# Shaping a nanobody against methyltransferase-like protein 27

The target is methyltransferase-like protein 27 from a jawed vertebrate, and the sequence here may cover just one domain. The binding site is a largely helical surface, with a proline and leucine patch bordered by polar and charged side chains.

Target sequence: MFQGSLEDALVLDVACGTGLVAQELQAKGFRHVHGLDGSQGMLEHARHKGLYEDLKLCLLGQEALPAPEGCYDATVIVGALSEGQVPSGVIPQLLLVTKPGGYVCLTTRNNTSNLRYKTELQRLLDELEQQGLWEKVGMQEVEKWERATSEEESGQDSEYISGVIYLYRRK

Starting nanobody: EVQLVESGGGLVQPGGSLTLSCAASGFTFSTALMAWYRQAPGKKRELVAFISSSGYTNYMDSVKGRFTISRDNAKNSVYLQMNSLRAEDTAVYYCAALDFTRSTISWGQGTLVTVSS

A model of the two together, with the target as the first chain:
């Protein structure tokens, strides 16, 4: 999917948590990863993994991203675009910090409590595409995305929650 | 040079209304995504609403149904109509422009809204 060497690509891991995505990125050959998360405690755990060149605190979907515009070859946000987590309003800023010709990879969940969020997310993704700001270049449904994340969310659902991965190219 | 000048802030009672305005210059307004942010004392700046170049709008949950963002491309202006104001809406409100052709974000100096009895 990327043009050029994976080892040279600069990637922003948005809502990076404890750094699990950076582990997968490094295993795939990405060497230059920056991370953003709204939790100082999560960032301390991510820092201990030693996989990030830069880590910054940011209240995602609220404050301006502490990242240069047009800077990243790829921006990824995994497992965070859902009801009660990162607001979908963050998406224009993710696009703004990604180079023209670069990629934005994002995921969301298909569970019942997330349907309203997912609907609003899809409307925004489509609106930005209709304006010519990016184009969808991939979509993958995942039937067993994750188990219910917590006791608060798992009251009626003992099965895995399905999800979707979207890949966009900034124009 | 890019300029964003907010106006319309002031003191208002709970349940009242205000209209904020932002006059823009120095960039191609009609293609920019325009936004309002706010910053309450001791808190970080938060996104309130944005409006795309085509008129698509997005709002933070706490203001949905009470606030309306709009734009007038002929006047290079963006507005925030704030109704049913609450004490927690007290903040400095900032206009922002996201210019995707230049990959830039620009900020105004802010206008203070105080909701108090």
């Amino acid at each position: 999917m990327f043009q050029g060497s994976l080892e040279d690509a600069l990637v922003l891991d948005v809502a990076c948590g404890t750094g699990l995505v950076a582990q997968e990125l490094q295993a795939k050959g990405f060497r230059h990863v920056h991370g953003l998360d709204g939790s100082q405690g999560m960032l301390e755990h991510a820092r201990h993994k030693g996989l990030y060149e830069d880590l910054k605190l940011c209240l995602l979907g609220q404050e301006a991203l502490p990242a240069p515009e047009g800077c990243y070859d790829a921006t990824v946000i995994v497992g965070a675009l859902s009801e009660g987590q990162v607001p979908s309003g963050v998406i224009p800023q993710l696009l703004l910090v990604t180079k023209p010709g670069g990629y934005v990879c994002l995921t969301t969940r298909n569970n019942t409590s997330n349907l309203r969020y997912k609907t609003e997310l899809q409307r925004l993704l489509d609106e930005l595409e209709q304006q010519g700001l990016w184009e969808k270049v991939g979509m993958q449904e995942v039937e067993k995305w994750e188990r219910a994340t917590s006791e608060e969310e798992s009251g009626q659902d003992s099965e895995y929650i399905s999800g979707v991965i979207y890949l966009y190219r900034r124009k | 040079e890019v300029q964003l000048v907010e106006s319309g802030g002031g003191l208002v009672q709970p349940g009242g209304s205000l209209t904020l305005s932002c006059a823009a210059s120095g960039f191609t307004f009609s293609t920019a995504l325009m936004a309002w942010y706010r910053q309450a004392p001791g808190k970080k700046r938060e996104l309130v609403a944005f409006i795309s170049s085509s008129g698509y709008t997005n709002y933070m949950d706490s203001v949905k149904g009470r606030f309306t963002i709009s734009r007038d491309n002929a006047k290079n202006s963006v507005y925030l109509q704030m109704n049913s104001l609450r004490a927690e809406d007290t903040a400095v409100y900032y206009c922002a422009a996201l210019d995707f052709t230049r990959s830039t974000i620009s900020w105004g100096q802010g206008t203070l809204v105080t909701v108090s009895s």

All structures and outcomes here are computed predictions, untested by experiment. Numbering runs sequentially along each chain and follows no antibody scheme. Each mutant is built from and compared with the working design, the best so far, which at first is the starting nanobody.

## The aromatic residues of CDR2 and CDR3, and nearby serines

Problem: Y56N replaces a tyrosine in the binder's CDR2 loop with a small amide. What follows?

Solution: Predicted affinity falls sharply. Y56 lies against target residues R123, L124 and E127, whereas the mutant cannot be placed reliably. Asparagine probably offers too little nonpolar surface to cover the leucine and the carbon stems of its charged neighbours.

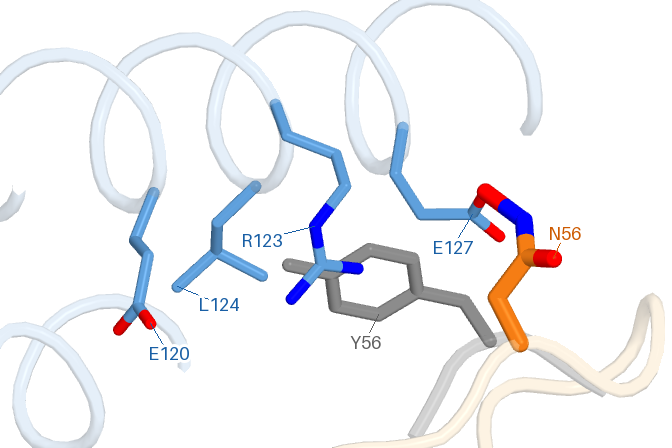
Y56N, with the old side chain gray, the new one orange, and target residues E120, R123, L124 and E127 blue. These views use one predicted model apiece and draw its polar contacts as dashes; the discussion ignores those that don't recur across predictions.

Problem: How does the binder fare with F100S, which puts serine in place of a CDR3 ring?

Solution: It ranks far worse. F100 nestles among the target's P92, L95, L96 and L133, and its backbone hydrogen bonds to R170. With serine, no dependable binding arrangement emerges, presumably because this hydrophobic patch goes unfilled.

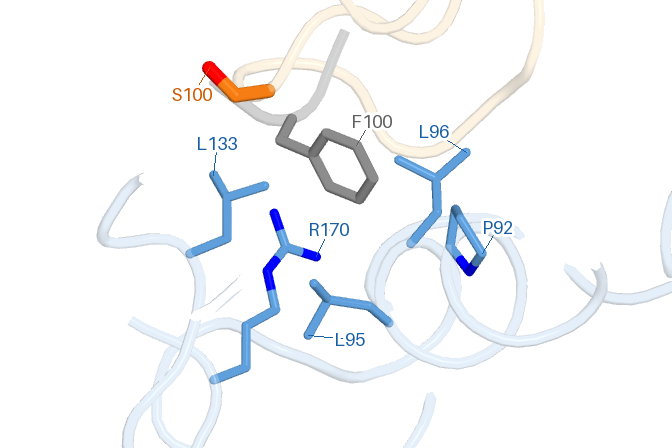
F100S laid onto the earlier design's pose, near target residues P92, L95, L96, L133 and R170.

Problem: Y56L gives CDR2 a branched hydrocarbon side chain. Where does this mutant rank?

Solution: It ranks about level, and the working design keeps tyrosine. Leucine covers the same target residues, R123, L124 and E127, while binder N58 gains hydrogen bonds to target S88 and E120. Nonpolar bulk appears to matter more here than aromaticity.

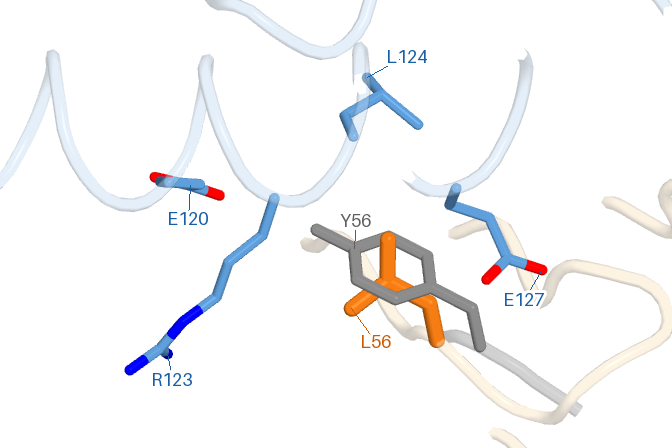
Y56L beside target residues E120, R123, L124 and E127.

Problem: What happens when S54Y/F100W enlarges a side chain in both CDR2 and CDR3?

Solution: The pair is expected to reduce affinity greatly. Binder S54 originally hydrogen bonds to target E127, and F100 fills the hydrophobic patch, but the mutant's placement is uncertain. Either larger ring could crowd the interface, and this mutant cannot tell us which.

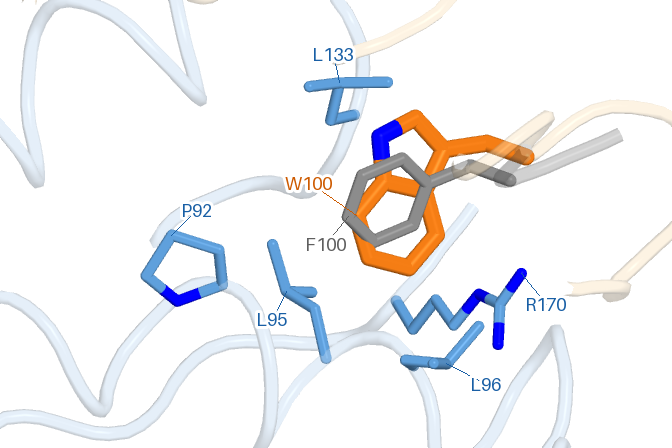
The F100W change among target residues P92, L95, L96, L133 and R170.

Problem: S52N/F100L brings an amide to CDR2 and a leucine to CDR3. What is the result?

Solution: Predicted affinity drops steeply. Binder S52 starts with hydrogen bonds to target E127 and Q131, and the mutant yields no trustworthy complex for comparison. Asparagine may upset those bonds, or leucine may fill less of the space that F100 occupies.

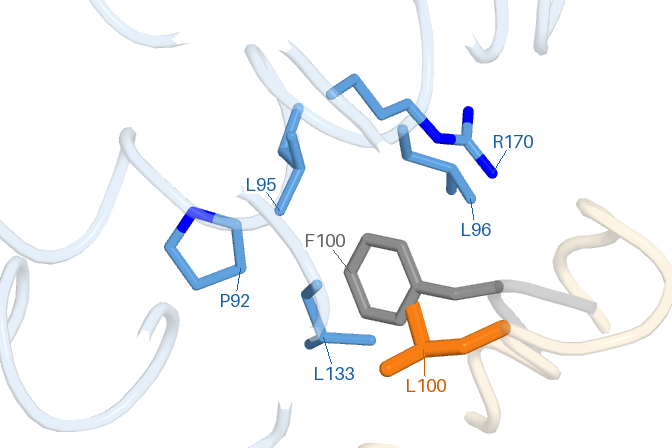
F100L overlaid on the earlier design's pose, with target residues P92, L95, L96 and L133.

Problem: What does a negative charge in CDR2, introduced by Y56D, do?

Solution: The mutant ranks much worse, with no reliable placement. Aspartate would remove the tyrosine's cover over target L124 and bring a like charge near E127. Since neutral asparagine also fares badly, lost nonpolar contact may be explanation enough.

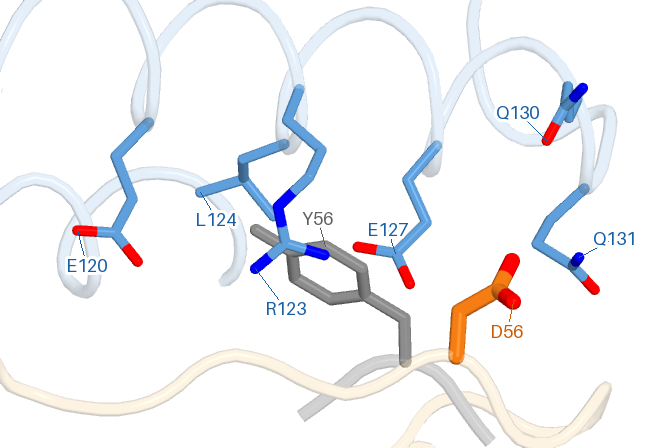
Y56D with target residues including E120, R123, L124 and E127.

Problem: S54Q keeps this CDR2 position polar but lengthens it. How does that play out?

Solution: Expected affinity falls a long way. Serine's hydrogen bond to target E127 disappears, and glutamine only grazes E127 and Q131. The longer chain probably carries its polar end beyond the useful position.

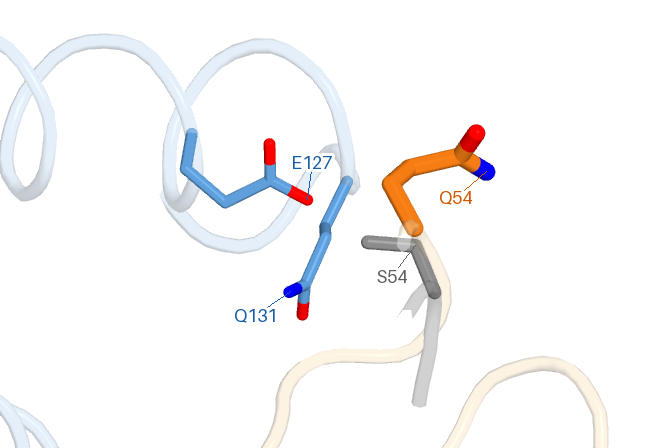
S54Q next to target residues E127 and Q131.

Problem: How does the CDR3 change F100W perform by itself?

Solution: It ranks far below the working design, which is still the starting nanobody. Phenylalanine's fit against target P92, L95, L96 and L133 gives way to an uncertain complex. Tryptophan is also hydrophobic and aromatic, so its size or shape is the likely obstacle.

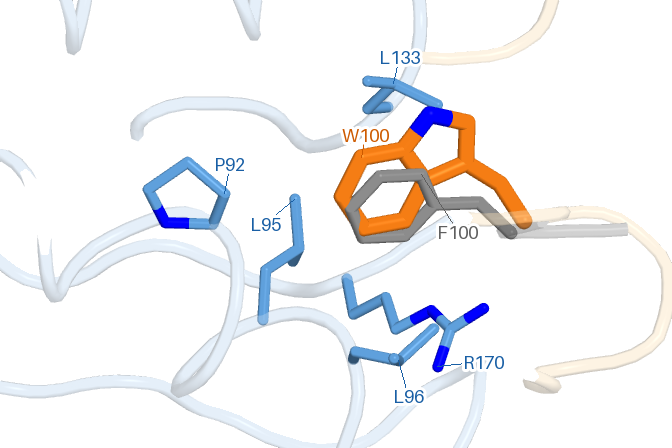
F100W with target residues P92, L95, L96, L133 and R170.

## The polar borders of the site

Problem: Within CDR2, S52T/S54G adds a methyl group at one position and removes the side chain at another. What is the net effect?

Solution: Predicted affinity rises, and both changes enter the working design. T52 keeps serine's hydrogen bond to target E127 and also rests against that residue, though the bond to Q131 goes. G54 gives up its predecessor's bond to E127 and makes little contact.

The lost bonds make this gain hard to explain from contacts alone. Threonine may fit more snugly, or glycine may ease the loop's turn, but neither change is isolated.

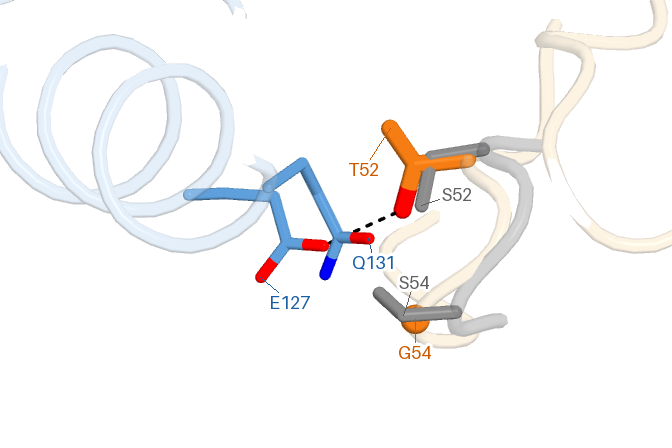
S52T/S54G facing target residues E127 and Q131.

Problem: T52K places a long, positively charged side chain in CDR2. Which way does the prediction move?

Solution: Modelled affinity falls heavily. Lysine might seem a natural partner for target E127, yet threonine's close contact there gives way to a complex with no clear arrangement. The position probably lacks room for so long a chain.

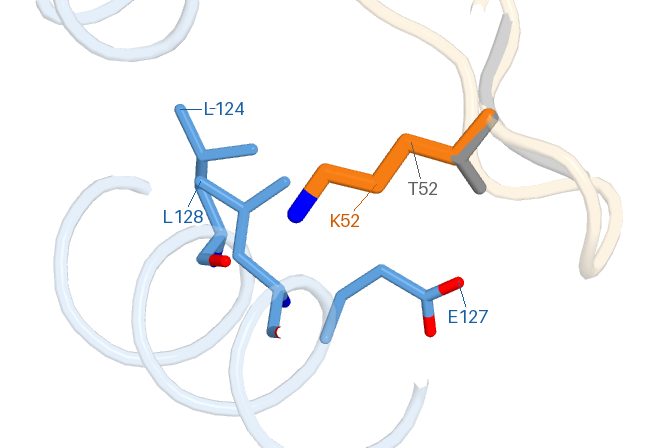
T52K laid onto the earlier design's pose, beside target residues L124, E127 and L128.

Problem: What comes of adding a methyl group in CDR3 through S103T?

Solution: The change is expected to enhance affinity and is carried forward. Threonine preserves serine's hydrogen bond to target R170 and adds close contact with E69 and R170. Elsewhere, binder N58 gains a hydrogen bond to target E120, and binder I105 meets target L96. The methyl plausibly improves the fit while the hydroxyl keeps its role.

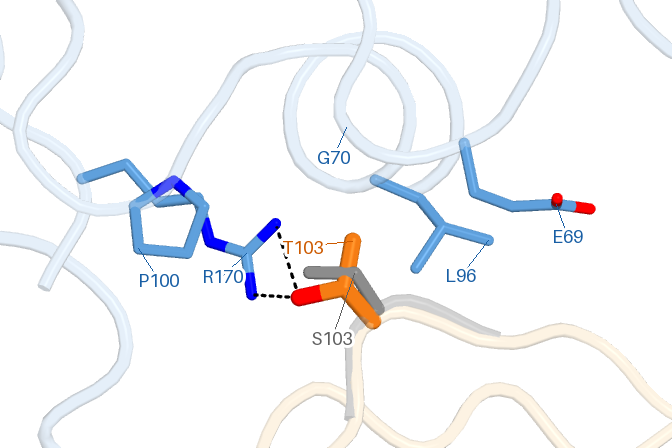
S103T among target residues E69, G70, L96, P100 and R170.

Problem: Y56D/T103S combines aspartate in CDR2 with a return to serine in CDR3. How does it compare?

Solution: It ranks far worse and cannot be positioned with confidence. In the working design, Y56 covers target R123, L124 and E127 and hydrogen bonds to the E120 backbone, while T103 engages target E69 and R170. Aspartate is the likelier main cause, given its earlier effect alone, though the reversal may add to the loss.

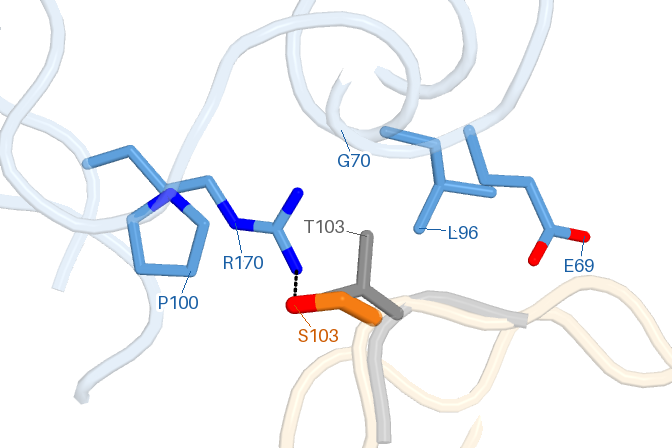
The T103S change near target residues E69, G70, L96, P100 and R170.

Problem: G54N/D99E adds an amide to CDR2 and lengthens an acid in CDR3. What should we expect?

Solution: Predicted affinity falls substantially. Unlike glycine, N54 hydrogen bonds to target E127 and leans on Q131, while binder position 99 only skims target L96 with either acid. Binder N58 loses its bond to target E120. These contacts do not readily explain so large a loss, and they show that a new hydrogen bond guarantees no improvement.

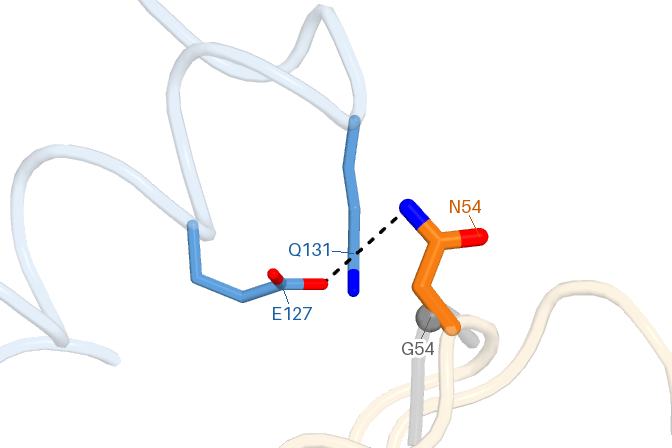
The G54N change beside target residues E127 and Q131.

## CDR2 along the target's helices

Problem: T52S/S53Y restores one CDR2 serine and turns its neighbour into tyrosine. Does the ranking move?

Solution: It stays about the same, so the working design is retained. S52 contacts target E127 much as threonine does. Y53 lies against target Q131 and bonds to it through the backbone, replacing the bond from S53.

Binder S30 and A32 also gain backbone hydrogen bonds to Q131, and binder L33 reaches target L128. However, binder N58, F100 and I105 lose contact with target E120, P92 and L96, respectively. Gains and losses seem to cancel.

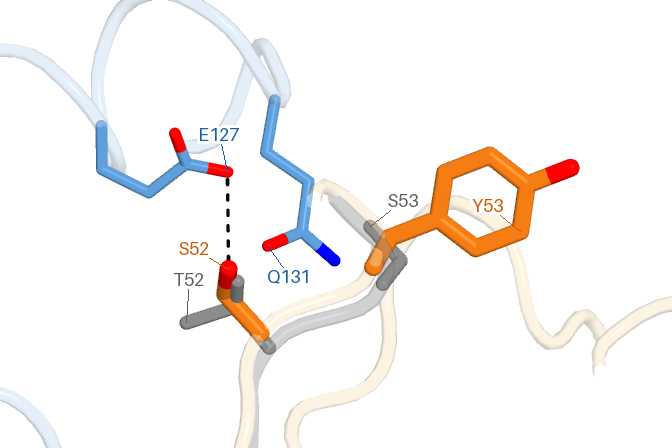
T52S/S53Y with target residues E127 and Q131.

Problem: N58Y exchanges a CDR2 amide for an aromatic ring. How does this mutant fare?

Solution: It ranks better and becomes the working design. Asparagine's hydrogen bond to target E120 is replaced by tyrosine resting on target G89. Glycine leaves the helix backbone exposed, which may suit a flat ring. Binder G54 and I105 also gain backbone hydrogen bonds to target E127 and E69, respectively, so the benefit may extend across the interface.

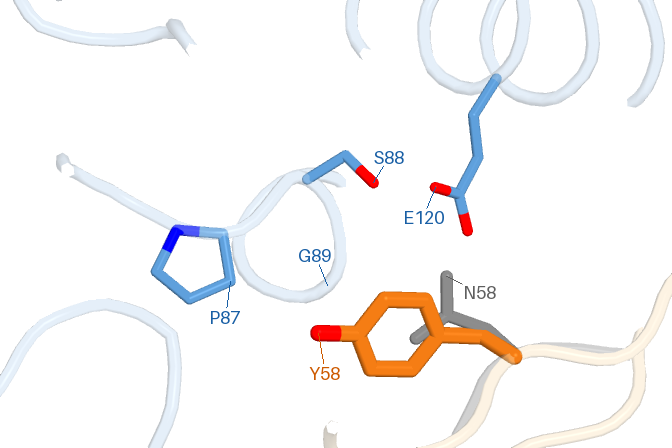
N58Y near target residues P87, S88, G89 and E120.

## The whole interface

The best design overall carries S52T/S54G/N58Y/S103T. It ranks far better than the starting nanobody, and its interface is predicted with confidence.

Final nanobody: EVQLVESGGGLVQPGGSLTLSCAASGFTFSTALMAWYRQAPGKKRELVAFITSGGYTYYMDSVKGRFTISRDNAKNSVYLQMNSLRAEDTAVYYCAALDFTRTTISWGQGTLVTVSS

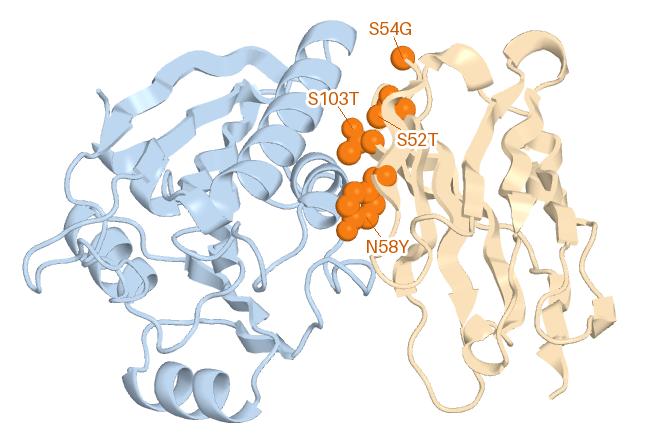
The final complex, with the target pale blue, the binder pale orange and side chains that differ from the start as orange spheres.

The predictions favor a hydrophobic centre of well-matched size. Binder F100 occupies the patch formed by target P92, L95, L96 and L133, while position 56 needs nonpolar bulk over target L124, from tyrosine or leucine. Binder L33, F50 and L98 surround target P92, and framework residues K44, E46 and L47 meet the target's Q62 and E63 loop, although these positions go untested.

Around that centre, the favored binder has threonine at 52 paired with glycine at 54 beside target E127, a hydrogen bond from 53 to target Q131, tyrosine at 58 over target G89, and threonine at 103 against target E69 and R170. The predictions argue against small polar residues at 56, serine or tryptophan at 100, and long side chains such as lysine at 52 or glutamine at 54.